Editing a Minibinder Against a Gudongella Protein

The target was a putative signal transducing protein from Gudongella, or possibly one domain of it: MDDKLELVALTEVENEFVLGIVTAILKDNGIPFIIKNKGSGGYMRIVTGSSPYGSSIMVEKSMLERARELITPLIEE

The starting design was a minibinder of 78 residues: MRRRRRREEIVAQLARIVHEEVERFLSRGGFSRRRAVREMREGVRLLRRFARLNPGSDGARRLARAIELVEEYIEELA

The site was largely helical, with a hydrophobic surface formed by target Phe17, Val18, Ile21, Ala24 and Ile25, together with Leu70, Pro73 and Leu74. Its polar residues included Asn15, Glu16, Asp28, Asn29, Glu69 and Glu77. The binder engaged it mainly through its first two helices.

All structures and outcomes here were computed rather than measured, so experiments might tell a different story. Each step edited the template, meaning the best binder so far, and was judged against it.

Step 1 combined Q13A, V18S, F31M and F50H, and gave a large predicted loss. Binder Gln13 had hydrogen-bonded to target Asn29, and Phe50 had rested against target Pro73 and Leu74, while the other two positions only grazed the site. The variant could not be placed reliably. Polar histidine may have suited that nonpolar patch poorly, but no edit was isolated.

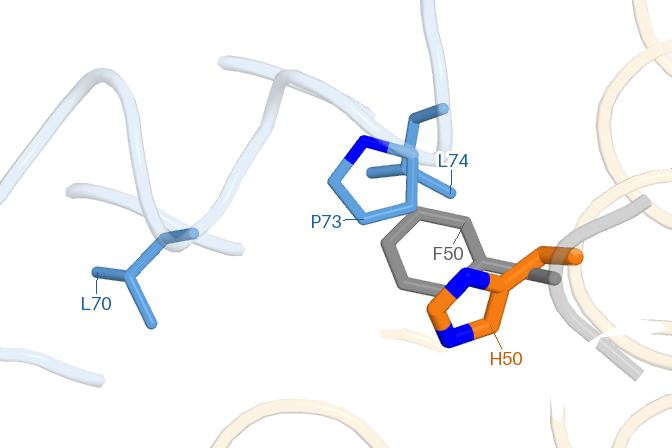
F50H near target Leu70, Pro73 and Leu74, with the old side chain gray, the new one orange and target residues blue. These views use one predicted model apiece and draw its polar contacts as dashes; the discussion ignores those that don't recur across predictions.

Step 2 made R6E, Q13E, L14K and E21R, and predicted affinity decreased sharply, with no dependable binding arrangement. In the binder's first helix, Leu14 had covered target Ile25 and Leu74, and Glu21 had lain across target Gly20, Ile21 and Ala24. Burying lysine's charge among hydrophobic side chains was one plausible cost.

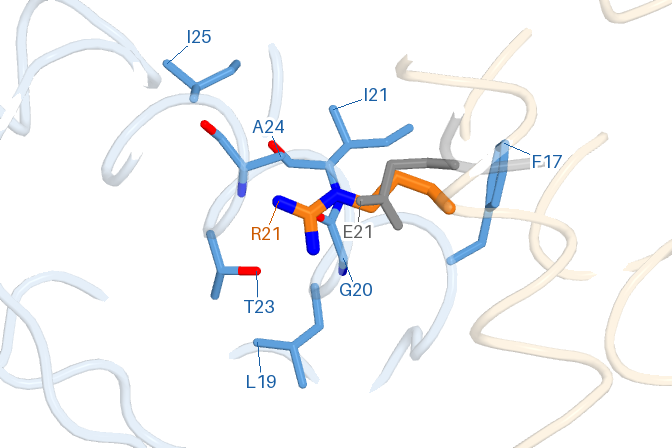
E21R, overlaid on the earlier pose, near target Gly20, Ile21 and Ala24.

In step 3, R16A left predicted affinity about the same. Binder Arg16 had formed a salt bridge with target Asp28, whereas alanine made no lasting contact. The bridge apparently added little, as often happens when water competes for both charges. The template kept arginine.

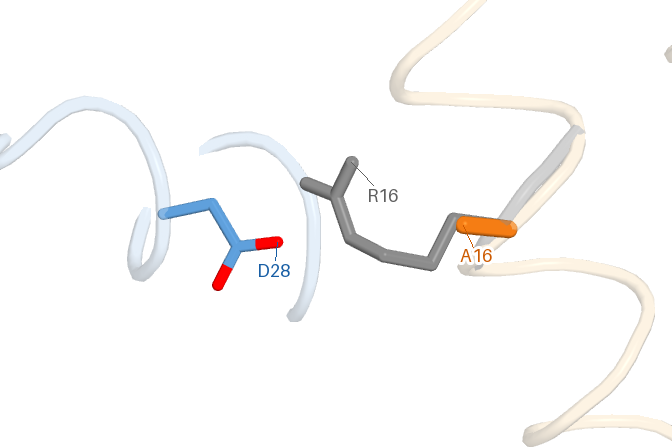
R16A beside target Asp28.

Step 4, E42Q, brought no appreciable predicted change and was not kept. Both glutamate and glutamine hydrogen-bonded from the second helix to target Asn15, suggesting that this contact did not need a charge.

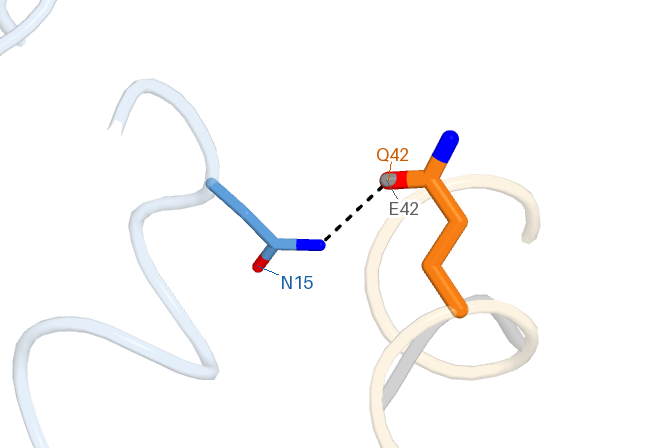
E42Q beside target Asn15.

With F31H, M40I and R49L in step 5, the design was less likely to bind, by the model. Binder Ile40 still met target Phe17, but His31 lost a faint contact, and leucine could not replace the hydrogen bonds from Arg49 to the target backbone at Pro73 and Glu76. The binder also shifted, altering contacts along its first helix, so the cause may have been distributed.

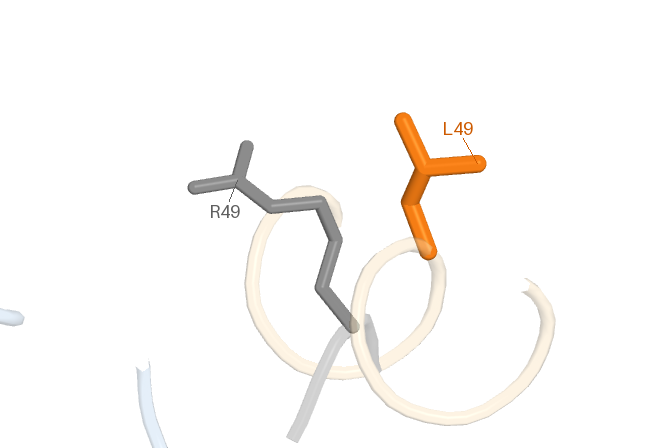
R49L, with the old binder overlaid on the new pose and no target residue near enough to draw.

Step 6 introduced I17Y, E21W, E39V and F50V, for a predicted loss. Binder Tyr17 gained a hydrogen bond to target Asp28 and Trp21 reached target Phe17, but both gave up target Ile21. Binder Val39 lost a hydrogen bond to the backbone of target Glu16, while Val50 kept the old partners. Uncovering target Ile21 may have outweighed the new contacts.

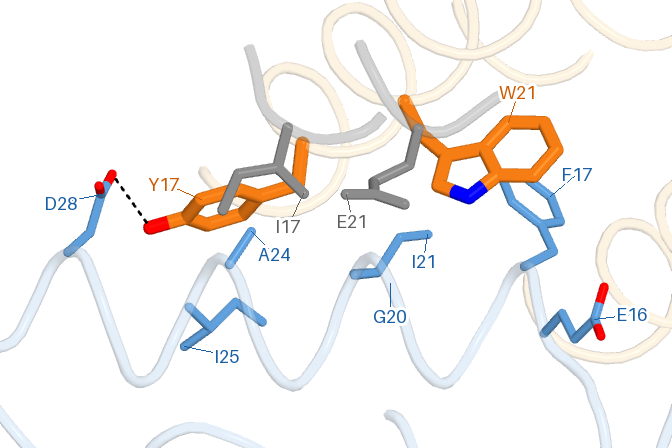
I17Y and E21W near target Phe17, Ile21, Ala24 and Asp28.

In step 7, I10R increased predicted affinity, and the variant became the template. Binder Ile10 had leaned on target Leu70, while arginine only brushed Leu70 and Glu69. Binder Arg49 moved a backbone hydrogen bond from target Pro73 to Leu74, and some packing disappeared elsewhere. A positive charge may have suited this acidic target, but the contacts did not clearly explain the gain.

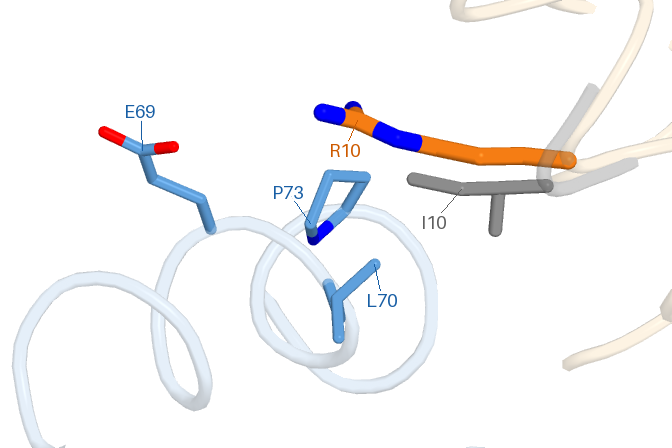
I10R near target Glu69, Leu70 and Pro73.

Step 8, I17V, produced a predicted loss. Valine touched the same target residues as isoleucine, namely Ile21, Ala24 and Ile25. Being one carbon smaller, it probably filled the space less well, a reminder that the same partners need not mean the same fit.

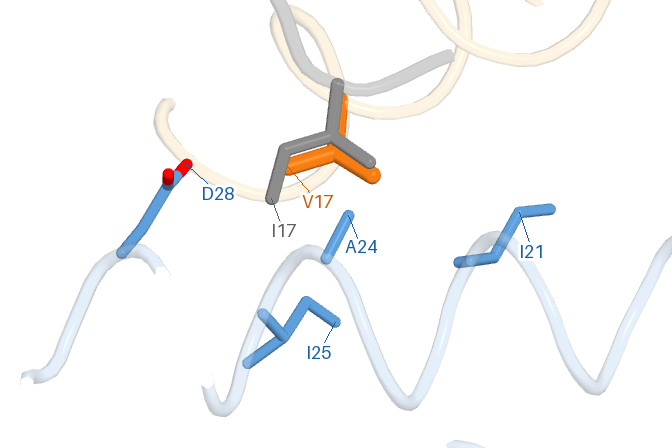
I17V against target Ile21, Ala24 and Ile25.

Step 9 combined R10L, L53R and G59N, making the design more likely to bind, by the model. Binder Leu10 settled against target Ile25 and Pro73, Arg53 reached target Glu77, and position 59 stayed out of contact. Elsewhere, binder Arg7 formed a salt bridge with target Glu77, while Leu14 and Leu46 picked up target Ile25 and Leu74, respectively. Both fuller packing and charge pairing may have helped. All three edits entered the template.

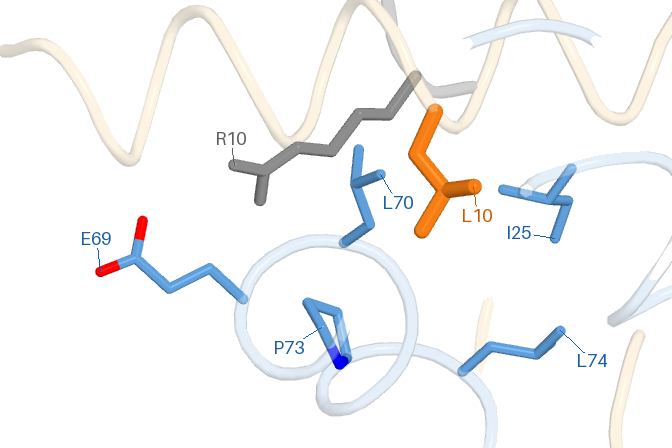
R10L near target Ile25, Leu70 and Pro73.

After E39L, M40L, F50L and L63F in step 10, predicted affinity decreased greatly, and no reliable complex emerged. Binder Glu39 and Met40 had held target Asn15 through Phe17, Phe50 had covered target Pro73 and Leu74, and Leu63 had lacked a steady partner. Reshaping both patches at once, or disturbing the binder's own core, could have been responsible.

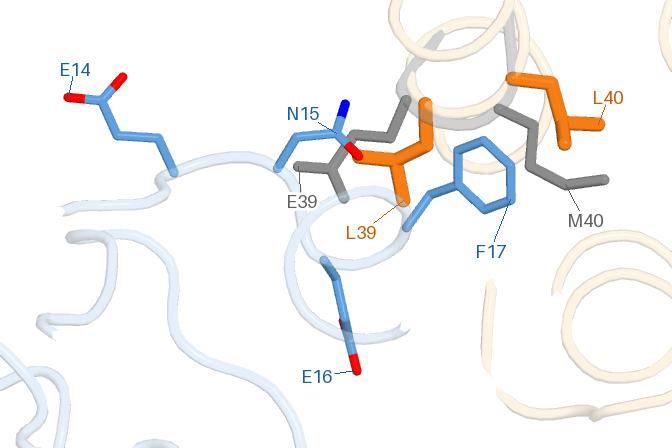
E39L and M40L near target Asn15, Glu16 and Phe17.

Step 11 tried Q13R, I17W and R35Y, with a large predicted loss and no trustworthy placement. Binder Gln13 and Arg35 had hydrogen-bonded to target Asn29 and the Ser51 backbone, respectively. Binder Ile17 had sat against target Ala24 and Ile25, where tryptophan may have been too bulky.

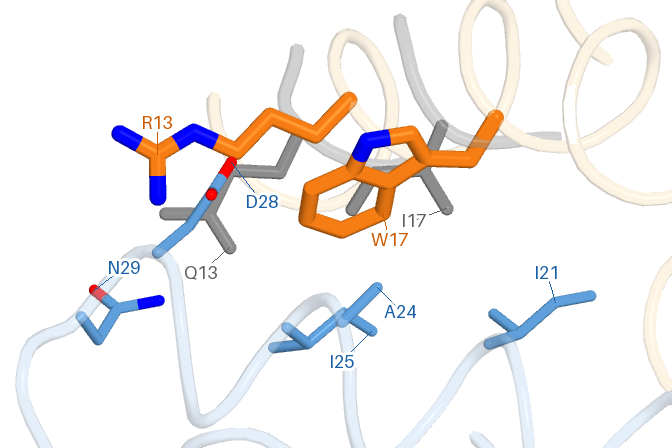
I17W and Q13R near target Ala24, Ile25, Asp28 and Asn29.

Step 12 made M1L, R2S, R28S and G29P, yielding a predicted gain, and all four were carried forward. The first two positions had no steady target contact before or after. In the binder's loop, Ser28 gave up arginine's salt bridge to target Glu16 and its contacts with target Gly49, but also removed a positive charge near target Arg45. Binder Pro29 only skimmed the target. Relieved repulsion or a stiffer loop might explain the result, though neither was tested alone.

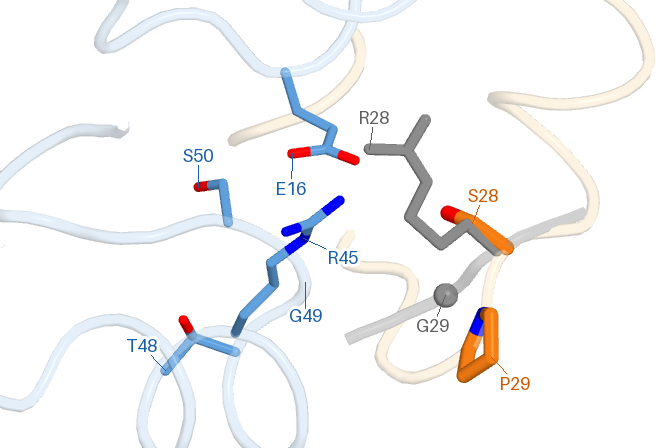
R28S and G29P near target Glu16, Arg45 and Gly49.

With E42L, G43V and F50W, step 13 left the design far less likely to bind, by the model, and its position uncertain. Leucine could not keep binder Glu42's hydrogen bond to target Asn15. Binder Gly43 had lain close to target Asn15, Phe17 and Val18, so valine may have crowded them, as tryptophan may have crowded target Pro73 and Leu74.

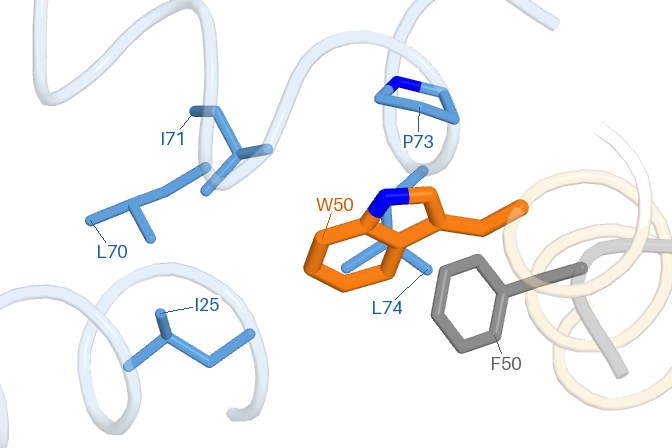
F50W near target Leu70, Pro73 and Leu74.

Step 14, L47N, caused a large predicted loss on its own. Binder Leu47 had made only glancing contact with target Ile21 and Leu74, yet the variant found no convincing way to dock. The leucine probably supported hydrophobic packing between the binder's core and the interface, where a polar amide would be costly to bury.

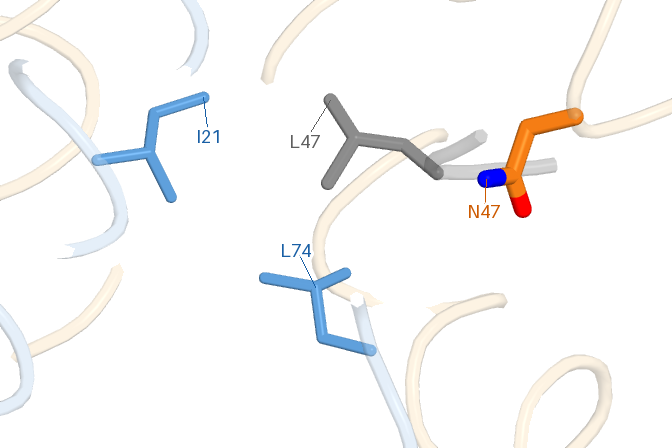
L47N, overlaid on the earlier pose, near target Ile21 and Leu74.

In step 15, F50E, R53Q and V70G decreased predicted affinity steeply, leaving the complex poorly defined. Binder Phe50 had covered target Pro73 and Leu74, Arg53 had held target Glu77, and Val70 had reached target Phe17 from the third helix. A charge on a nonpolar patch, weaker attraction and a cavity were all possible costs.

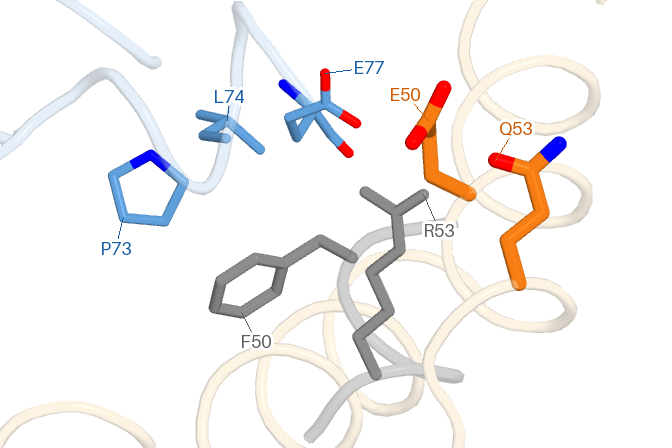
F50E and R53Q, overlaid on the earlier pose, near target Pro73, Leu74 and Glu77.

Step 16 applied Q13A, F31M and F50H, and the predicted loss was large. Binder Ala13 lost the hydrogen bond to target Asn29, and Met31 grazed target Glu16. Binder His50 stayed on target Pro73 and Leu74 and added a hydrogen bond to the Thr72 backbone, but binder Leu14 and Ile17 let go of target Ile25 and Ile21, respectively. The new contacts apparently could not make up for looser packing along the first helix.

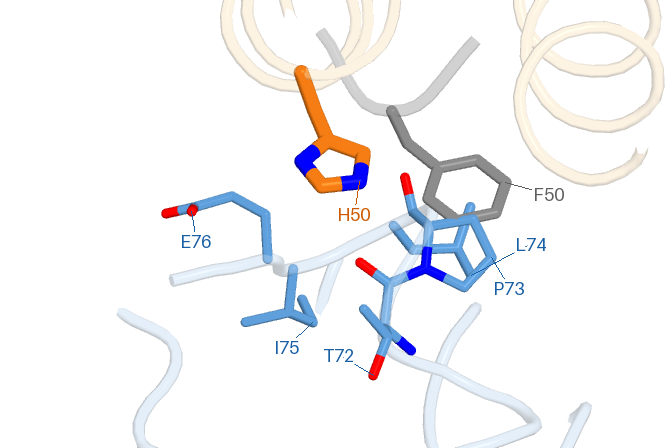
F50H, with the old binder overlaid on the new pose, near target Thr72, Pro73 and Leu74.

Step 17 joined Q13A, F25L, M40L and E42Q, and predicted affinity decreased. Both leucines and the glutamine kept their predecessors' partners, but the bond to target Asn29 was lost again. Target Phe17 also exchanged its contact with binder Val70 for one with binder Leu47. Either the missing bond or this repacking could have mattered.

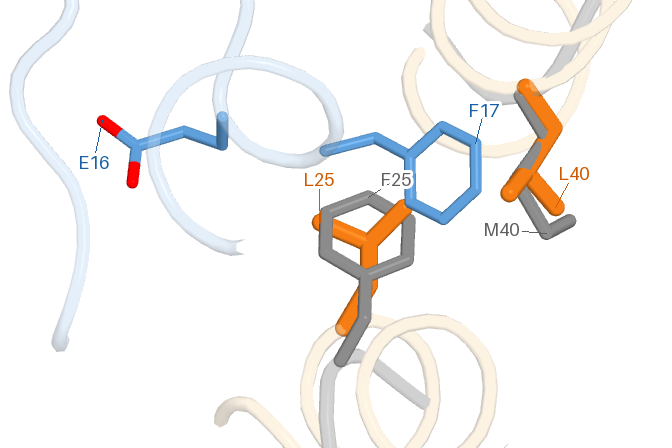
F25L and M40L near target Glu16 and Phe17.

After E39M in step 18, the design was about as likely to bind, by the model, and the template stood. Methionine lost the hydrogen bond to the backbone of target Glu16 but still lay against Asn15 and Glu16, with its own backbone bonded to Asn15. Packing and backbone position seemed to matter more here than charge.

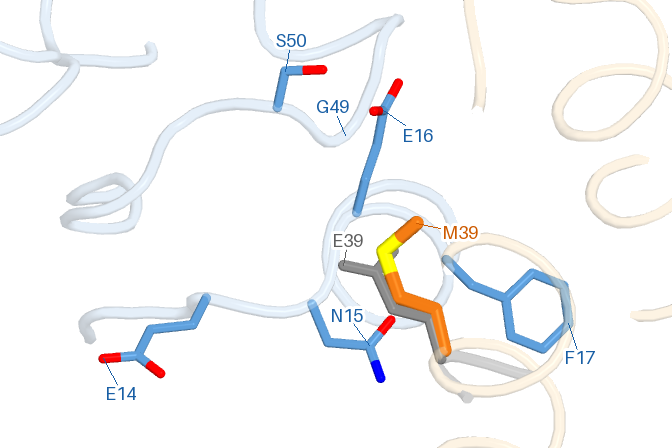
E39M near target Asn15, Glu16 and Ser50.

Step 19 brought L10V, R16K, V18P and R24A, for a large predicted loss. Binder Val10 met target Leu70 instead of Ile25 and Pro73, Lys16 preserved the salt bridge to target Asp28, and Pro18 and Ala24 had no steady partners. Proline may have distorted the first helix, which would fit the loss of nearby contacts with target Asn29 and Ile21.

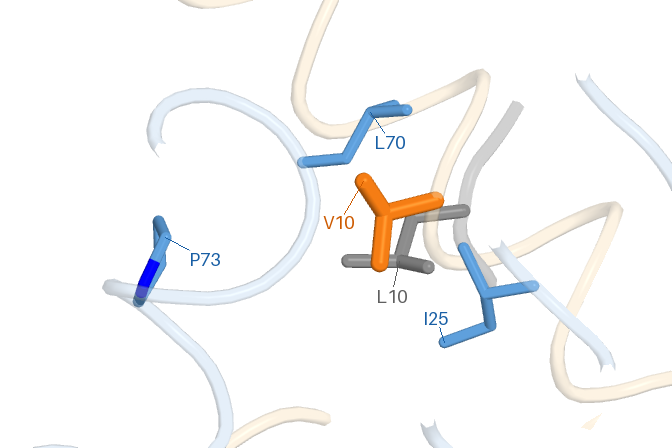
L10V near target Ile25, Leu70 and Pro73.

The best design overall came from step 12 and differed from the start by M1L, R2S, I10L, R28S, G29P, L53R and G59N. It was far more likely to bind than the start, by the model, and had a confidently predicted interface: LSRRRRREELVAQLARIVHEEVERFLSSPGFSRRRAVREMREGVRLLRRFARRNPGSDNARRLARAIELVEEYIEELA

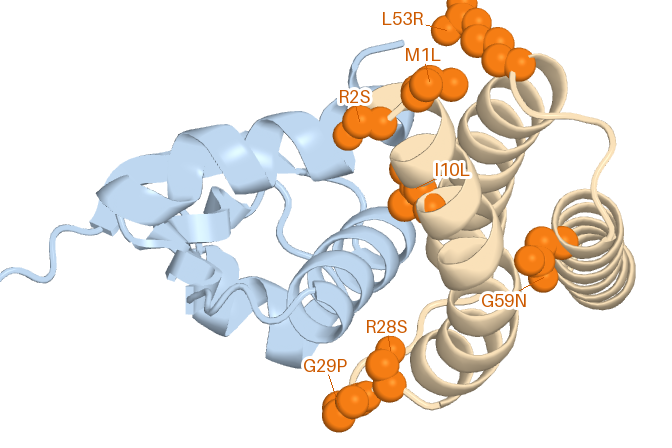
The whole final complex, with the target pale blue, the binder pale orange and side chains that differ from the start as orange spheres.

The predictions favored a closely fitted hydrophobic face. Binder Leu10, Leu14 and Ile17 covered target Ile25 and its neighbors; Val22, Phe25, Met40 and Val70 surrounded target Phe17; and Leu46 and Phe50 covered target Pro73 through Ile75. Single edits supported isoleucine over valine at binder position 17 and leucine over asparagine at 47. Every replacement of Phe50 accompanied a predicted loss, though always alongside other edits. Position 10 accepted arginine as well as leucine.

Around that face, the favored design paired binder Gln13 with target Asn29 and binder Arg49 and Arg53 with target Glu77, and carried Ser28 and Pro29 in its loop. Charge appeared dispensable at binder positions 16, 39 and 42, taken one at a time. The predictions argued against polar or charged groups within the hydrophobic face and, less directly, against bulky aromatics at 17, added bulk at Gly43 and proline in the middle of the first helix.